# Mutants of a nanobody designed against a HicA family toxin

The target is a bacterial addiction module toxin of the HicA family.

Target sequence: MKLPRDVSGRDLVKALCRDWGYRQVHQVGSHIILQTDTPQSHRISIPDHSRLRLGTFSAILRAVAQAKRVSKDDLLRSL

Starting nanobody, numbered sequentially along the chain: QVQLVESGGGVVQPGRSLRLSCAASGFVSSITIMGWYRQAPGKQRELVARILIRVGVTNYADSVKGRFTISRDNSKNTMYLQMNSLKPEDTAVYYCAATRFDDSGISTIHWGQGTQVTVSS

All structures and effects on binding are a computational model's plausible estimates, and none has been measured.

## 1. R50L

Binder R50, in CDR2, lies at the edge of contact with target W20 and K68. The predicted outcome of R50L for engagement of the target is a loss. The mutant cannot be placed reliably, so the cause is unclear. The starting design remains the template, the best design so far, on which each mutant is built.

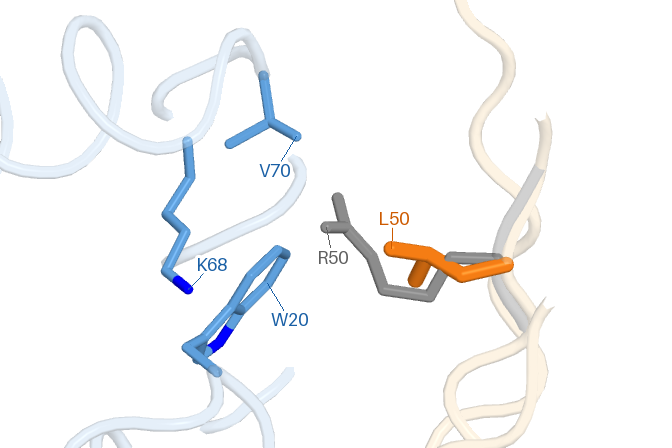
R50L overlaid on the template's pose near target W20, K68 and V70, with the old side chain gray, the new one orange and target residues blue. Only one of the repeated predictions is pictured each time, with dashes for its possible hydrogen bonds; only those that persist from model to model count as bonds in the text.

## 2. V55I

Binder V55, in CDR2, rests against target R77. With V55I present, the binder's hold on the target is expected to stay about the same. Isoleucine reaches target S78 as well as R77, but the added contact appears to be worth little. The template keeps V55.

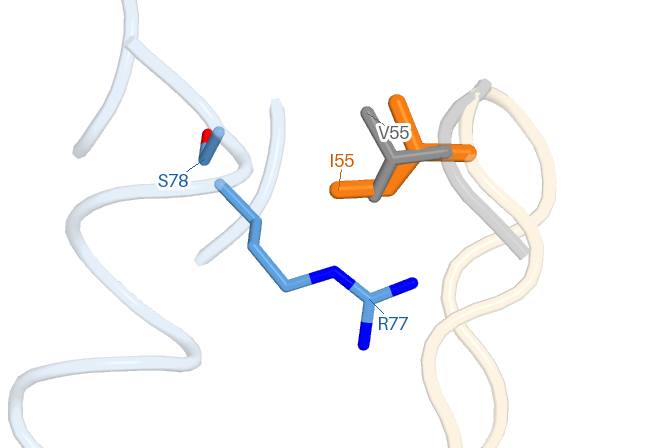
V55I beside target R77 and S78.

## 3. F101E

Binder F101, in CDR3, lies against the target's helical residues K14, C17 and R18. F101E is predicted to destabilize the complex greatly, and no dependable binding mode emerges. Glutamate might seem suited to the nearby positive charges, but it probably cannot replace the ring's broad nonpolar surface. F101 stays.

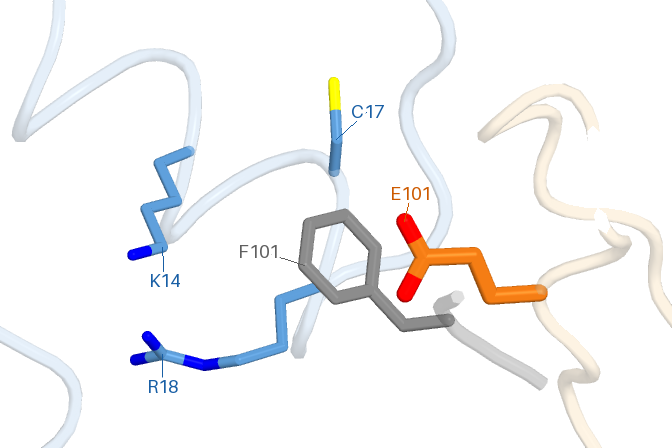
F101E with target K14, C17 and R18.

## 4. I33H

Binder I33, in CDR1, contacts target D19 and W20. The computed result of I33H is a loss of engagement. The mutant's placement is uncertain, though a polar ring may be a poor substitute for aliphatic packing here. I33 is retained.

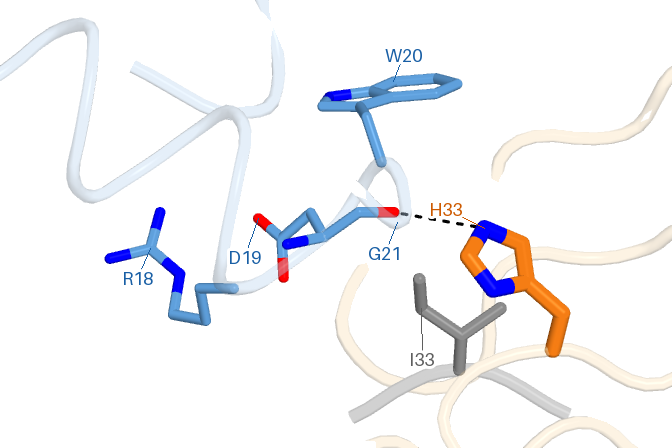
I33H with target R18, D19, W20 and G21.

## 5. I33F

I33F puts a larger, nonpolar ring in place of the same isoleucine next to target D19 and W20. With this mutation, the binder's hold is predicted to loosen sharply. The model again settles on no clear arrangement. Hydrophobicity alone seems insufficient, and the site may lack room for a ring. The template is unchanged.

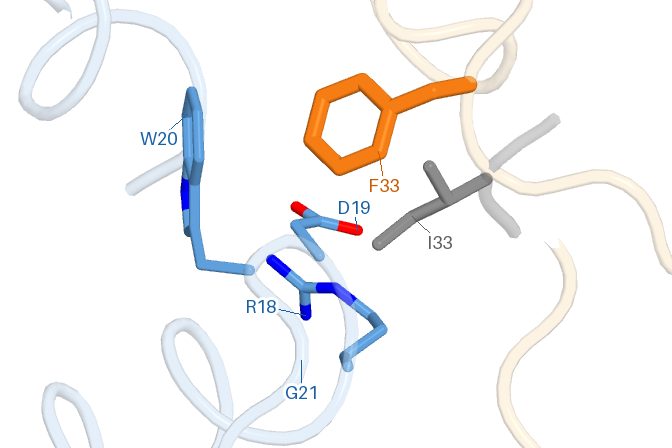
I33F with target R18, D19, W20 and G21.

## 6. L52V

Binder L52, in CDR2, also sits against target D19 and W20. In the model, L52V strongly stabilizes the complex. Valine keeps both contacts, and binder R50 gains a hydrogen bond to the backbone of target K68. Leucine's particular shape may have kept the loop from seating well. This mutant becomes the template.

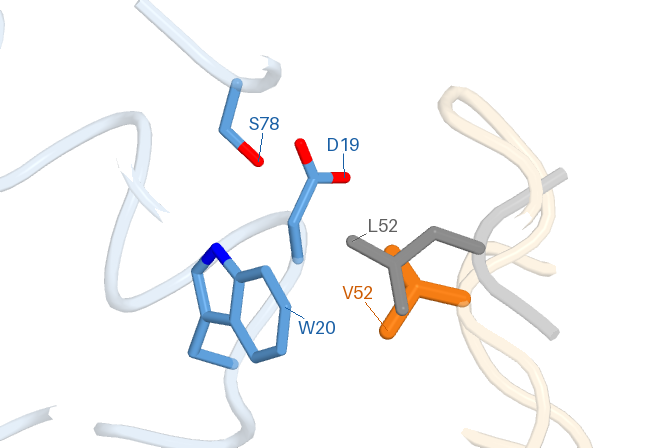
L52V with target D19, W20 and S78.

## 7. V57N

In the new template, binder V57 in CDR2 touches target W20 and D74. The predicted outcome of V57N is a large loss of engagement. Asparagine still meets W20 and forms a hydrogen bond with D74. Elsewhere, binder R54 gains packing against target D19, and the charge of binder R50 is no longer close to target K68. These contacts do not explain the loss, although stripping water from an amide could be costly. V57 stays.

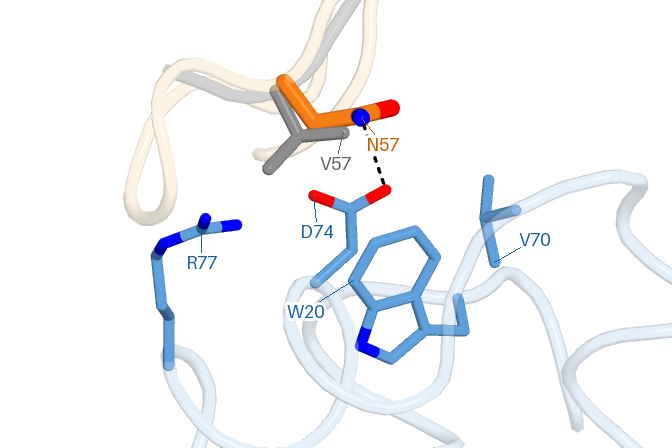
V57N with target W20, V70, D74 and R77.

## 8. V57E

V57E introduces a negative charge where the binder's valine meets target W20 and D74. With it present, the hold on the target is expected to loosen greatly. No trustworthy complex is obtained. Repulsion from D74 may contribute, but the asparagine result suggests a broader preference for a nonpolar side chain. The mutation is dropped.

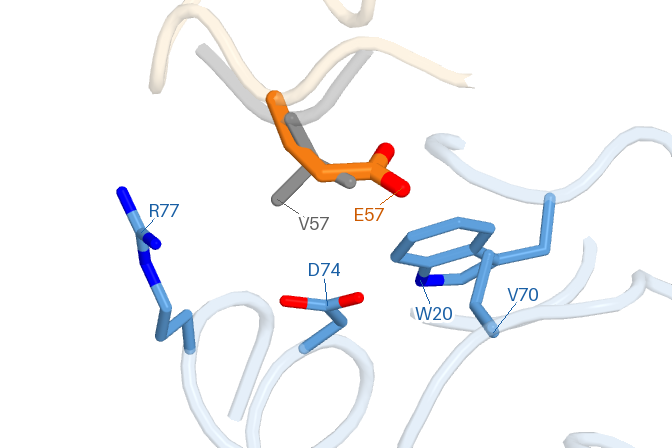
V57E overlaid on the template's pose, with target W20, V70, D74 and R77.

## 9. S107W

Binder S107, in CDR3, forms a hydrogen bond with the backbone of target C17. S107W is computed to destabilize the complex severely. Tryptophan leans on target R23, but the C17 bond disappears, as does the bond from binder R50 to the target K68 backbone. The bulky ring may shift the binder as a whole. S107 is kept.

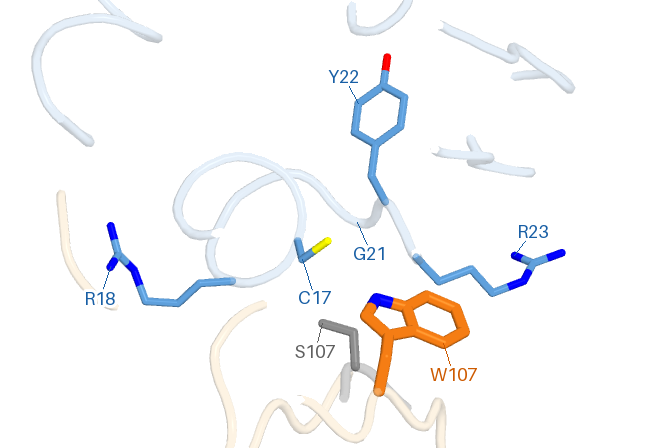
S107W with target C17, R18, G21, Y22 and R23.

## 10. T99N

Binder T99, in CDR3, has no consistent contact with the target. The predicted effect of T99N on engagement is an improvement. Asparagine only grazes target G21, while binder W111 comes to rest on target T38. The benefit may therefore be indirect, perhaps through the conformation of CDR3. T99N joins V52 in the template.

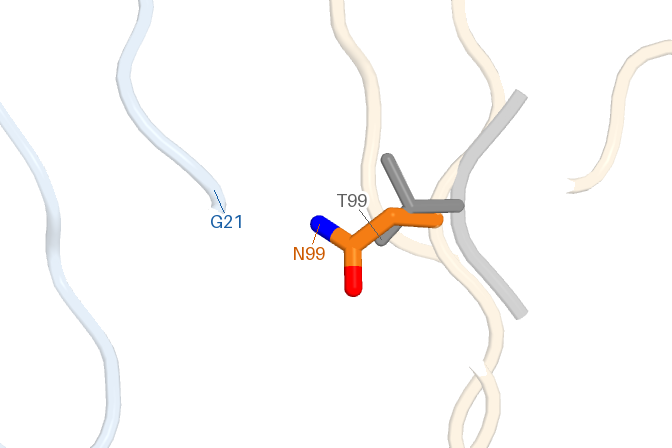
T99N near target G21.

## 11. V52F

V52F enlarges the binder side chain that lies against target D19 and W20. With phenylalanine present, the binder's hold is predicted to tighten. The ring gives up D19 and spans target W20 and V70, a nonpolar pair that plausibly suits it. Since both valine and phenylalanine outperform leucine, fit seems to matter more than size.

Nearby contacts also change. Binder L47, R54 and V55 gain packing against target P39, D19 and W20, respectively. Binder R54 loses its hydrogen bond to the target S78 backbone, and binder V57 and N59 no longer touch target W20 and V70, respectively. The template now carries F52 and N99.

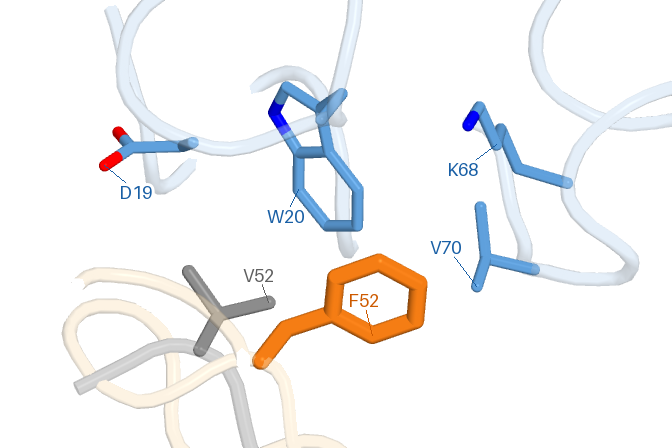
V52F with target D19, W20, K68 and V70.

## 12. N59D

Binder N59, in CDR2, makes hydrogen bonds to the backbone of target K68 and R69. N59D leaves the modelled stability of the complex essentially unchanged. Aspartate trades those bonds for packing and a salt bridge with R69. That target arginine also gains a hydrogen bond with the binder Y60 backbone and a salt bridge with binder D62, while binder S107 loses contact with target R23. Gains and losses presumably cancel, and N59 stays.

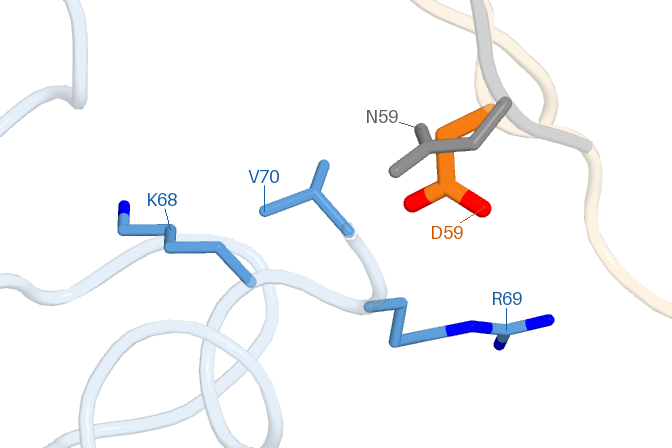
N59D with target K68, R69 and V70.

## 13. F101W

F101W enlarges the binder ring that covers target K14, C17 and R18. The predicted outcome for engagement is no appreciable change. Tryptophan covers the same residues, and binder S107 parts from target R23. Either aromatic side chain appears adequate for this patch. The template keeps F101.

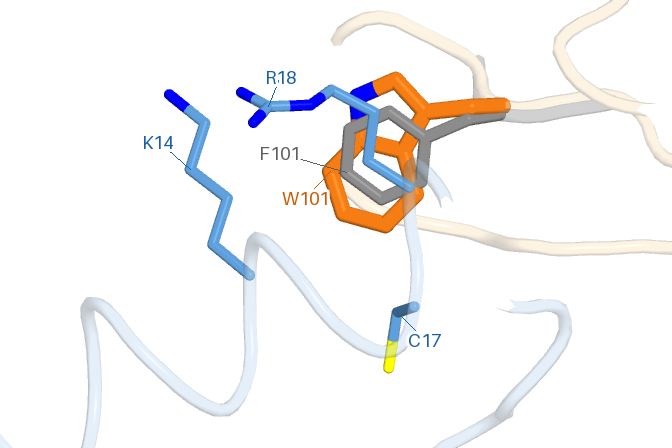
F101W with target K14, C17 and R18.

## 14. I33T

I33T places a smaller, more polar residue where the binder's isoleucine contacts target D19 and W20. With this mutation, the hold on the target is expected to loosen. Threonine merely brushes D19 and no longer reaches W20, suggesting that a branched shape needs enough nonpolar bulk to fill the site. I33 is retained.

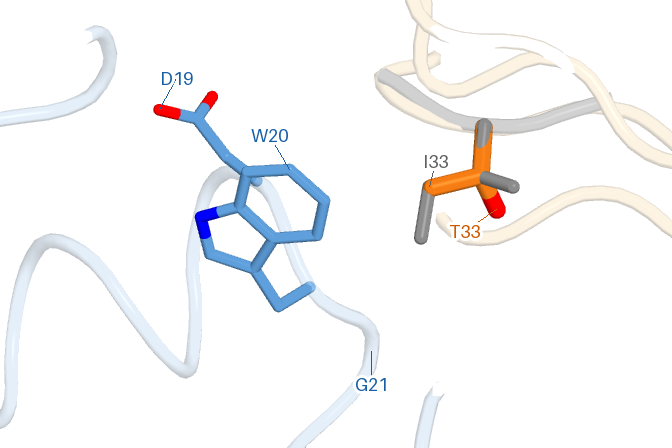
I33T with target D19, W20 and G21.

## 15. S107W

S107W is now made on the template carrying F52 and N99. Here the serine forms hydrogen bonds with the backbone of target C17 and Y22 and nestles against C17 and R23. The mutation is predicted to destabilize the complex. Tryptophan makes only glancing contact with target C17, G21 and Y22. A new hydrogen bond from binder R50 to target T38 apparently fails to offset the lost backbone bonds, and S107 stays.

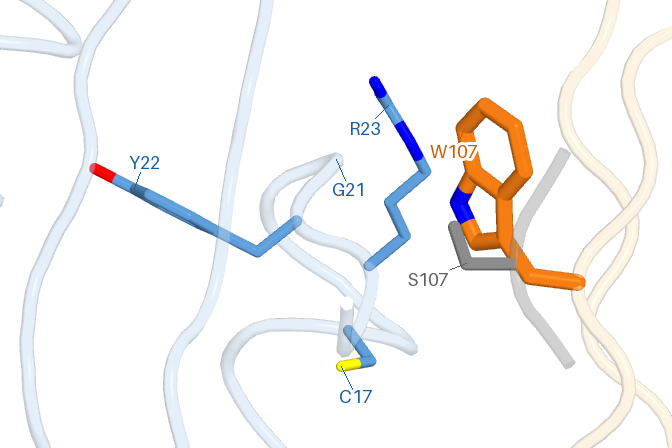
S107W with target C17, G21, Y22 and R23.

## 16. F101D

F101D substitutes a short acidic side chain for the binder ring lying on target K14, C17 and R18. The computed outcome is a loss of engagement. Aspartate keeps only the R18 contact, and binder S107 loses its packing against target C17 and R23. As with glutamate, charge seems a poor replacement for aromatic surface. The mutation is not kept.

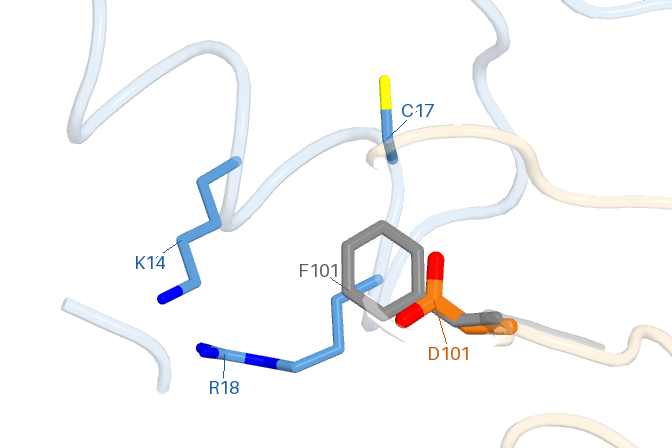
F101D with target K14, C17 and R18.

## The best design and the target's preferences

The best design differs from the start by L52F and T99N. It is predicted to bind far better, and its interface is modelled with confidence.

Sequence: QVQLVESGGGVVQPGRSLRLSCAASGFVSSITIMGWYRQAPGKQRELVARIFIRVGVTNYADSVKGRFTISRDNSKNTMYLQMNSLKPEDTAVYYCAANRFDDSGISTIHWGQGTQVTVSS

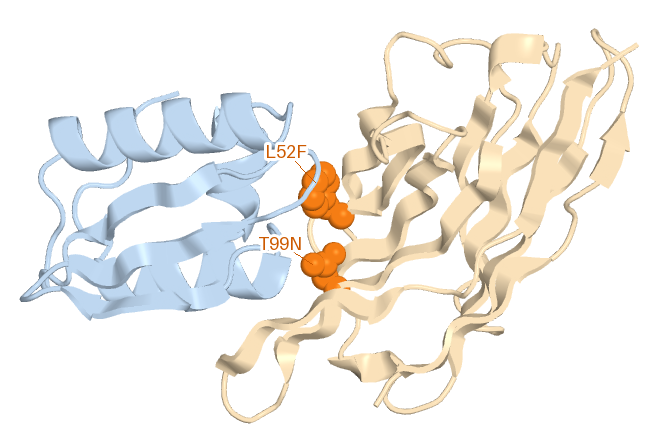
The whole final complex, with the target pale blue, the binder pale orange and the side chains that differ from the start as orange spheres.

The predictions favor a binder that surrounds target W20 with nonpolar side chains at positions 33, 52 and 55. Isoleucine is preferred at 33, and valine or isoleucine serves at 55. At 52, phenylalanine, which also reaches target V70, ranks above valine, and valine well above leucine. Binder position 57, beside target D74, favors valine, while position 101 favors an aromatic ring across target K14, C17 and R18.

The favored design also forms hydrogen bonds to the target backbone, with binder S107 reaching C17 and Y22, R50 reaching K68, and N59 reaching K68 and R69. Aspartate does about as well at binder position 59, and asparagine is preferred to threonine at 99 despite little direct contact. Binder T32 and R54 engage the target around R18 and D19, but their importance is untested.

The predictions argue against rings or threonine at binder position 33, leucine at 50, polar or acidic residues at 57, acids at 101 and tryptophan at 107. On this surface, they give little reward for a new polar contact that comes at the expense of well-fitted packing or existing backbone bonds.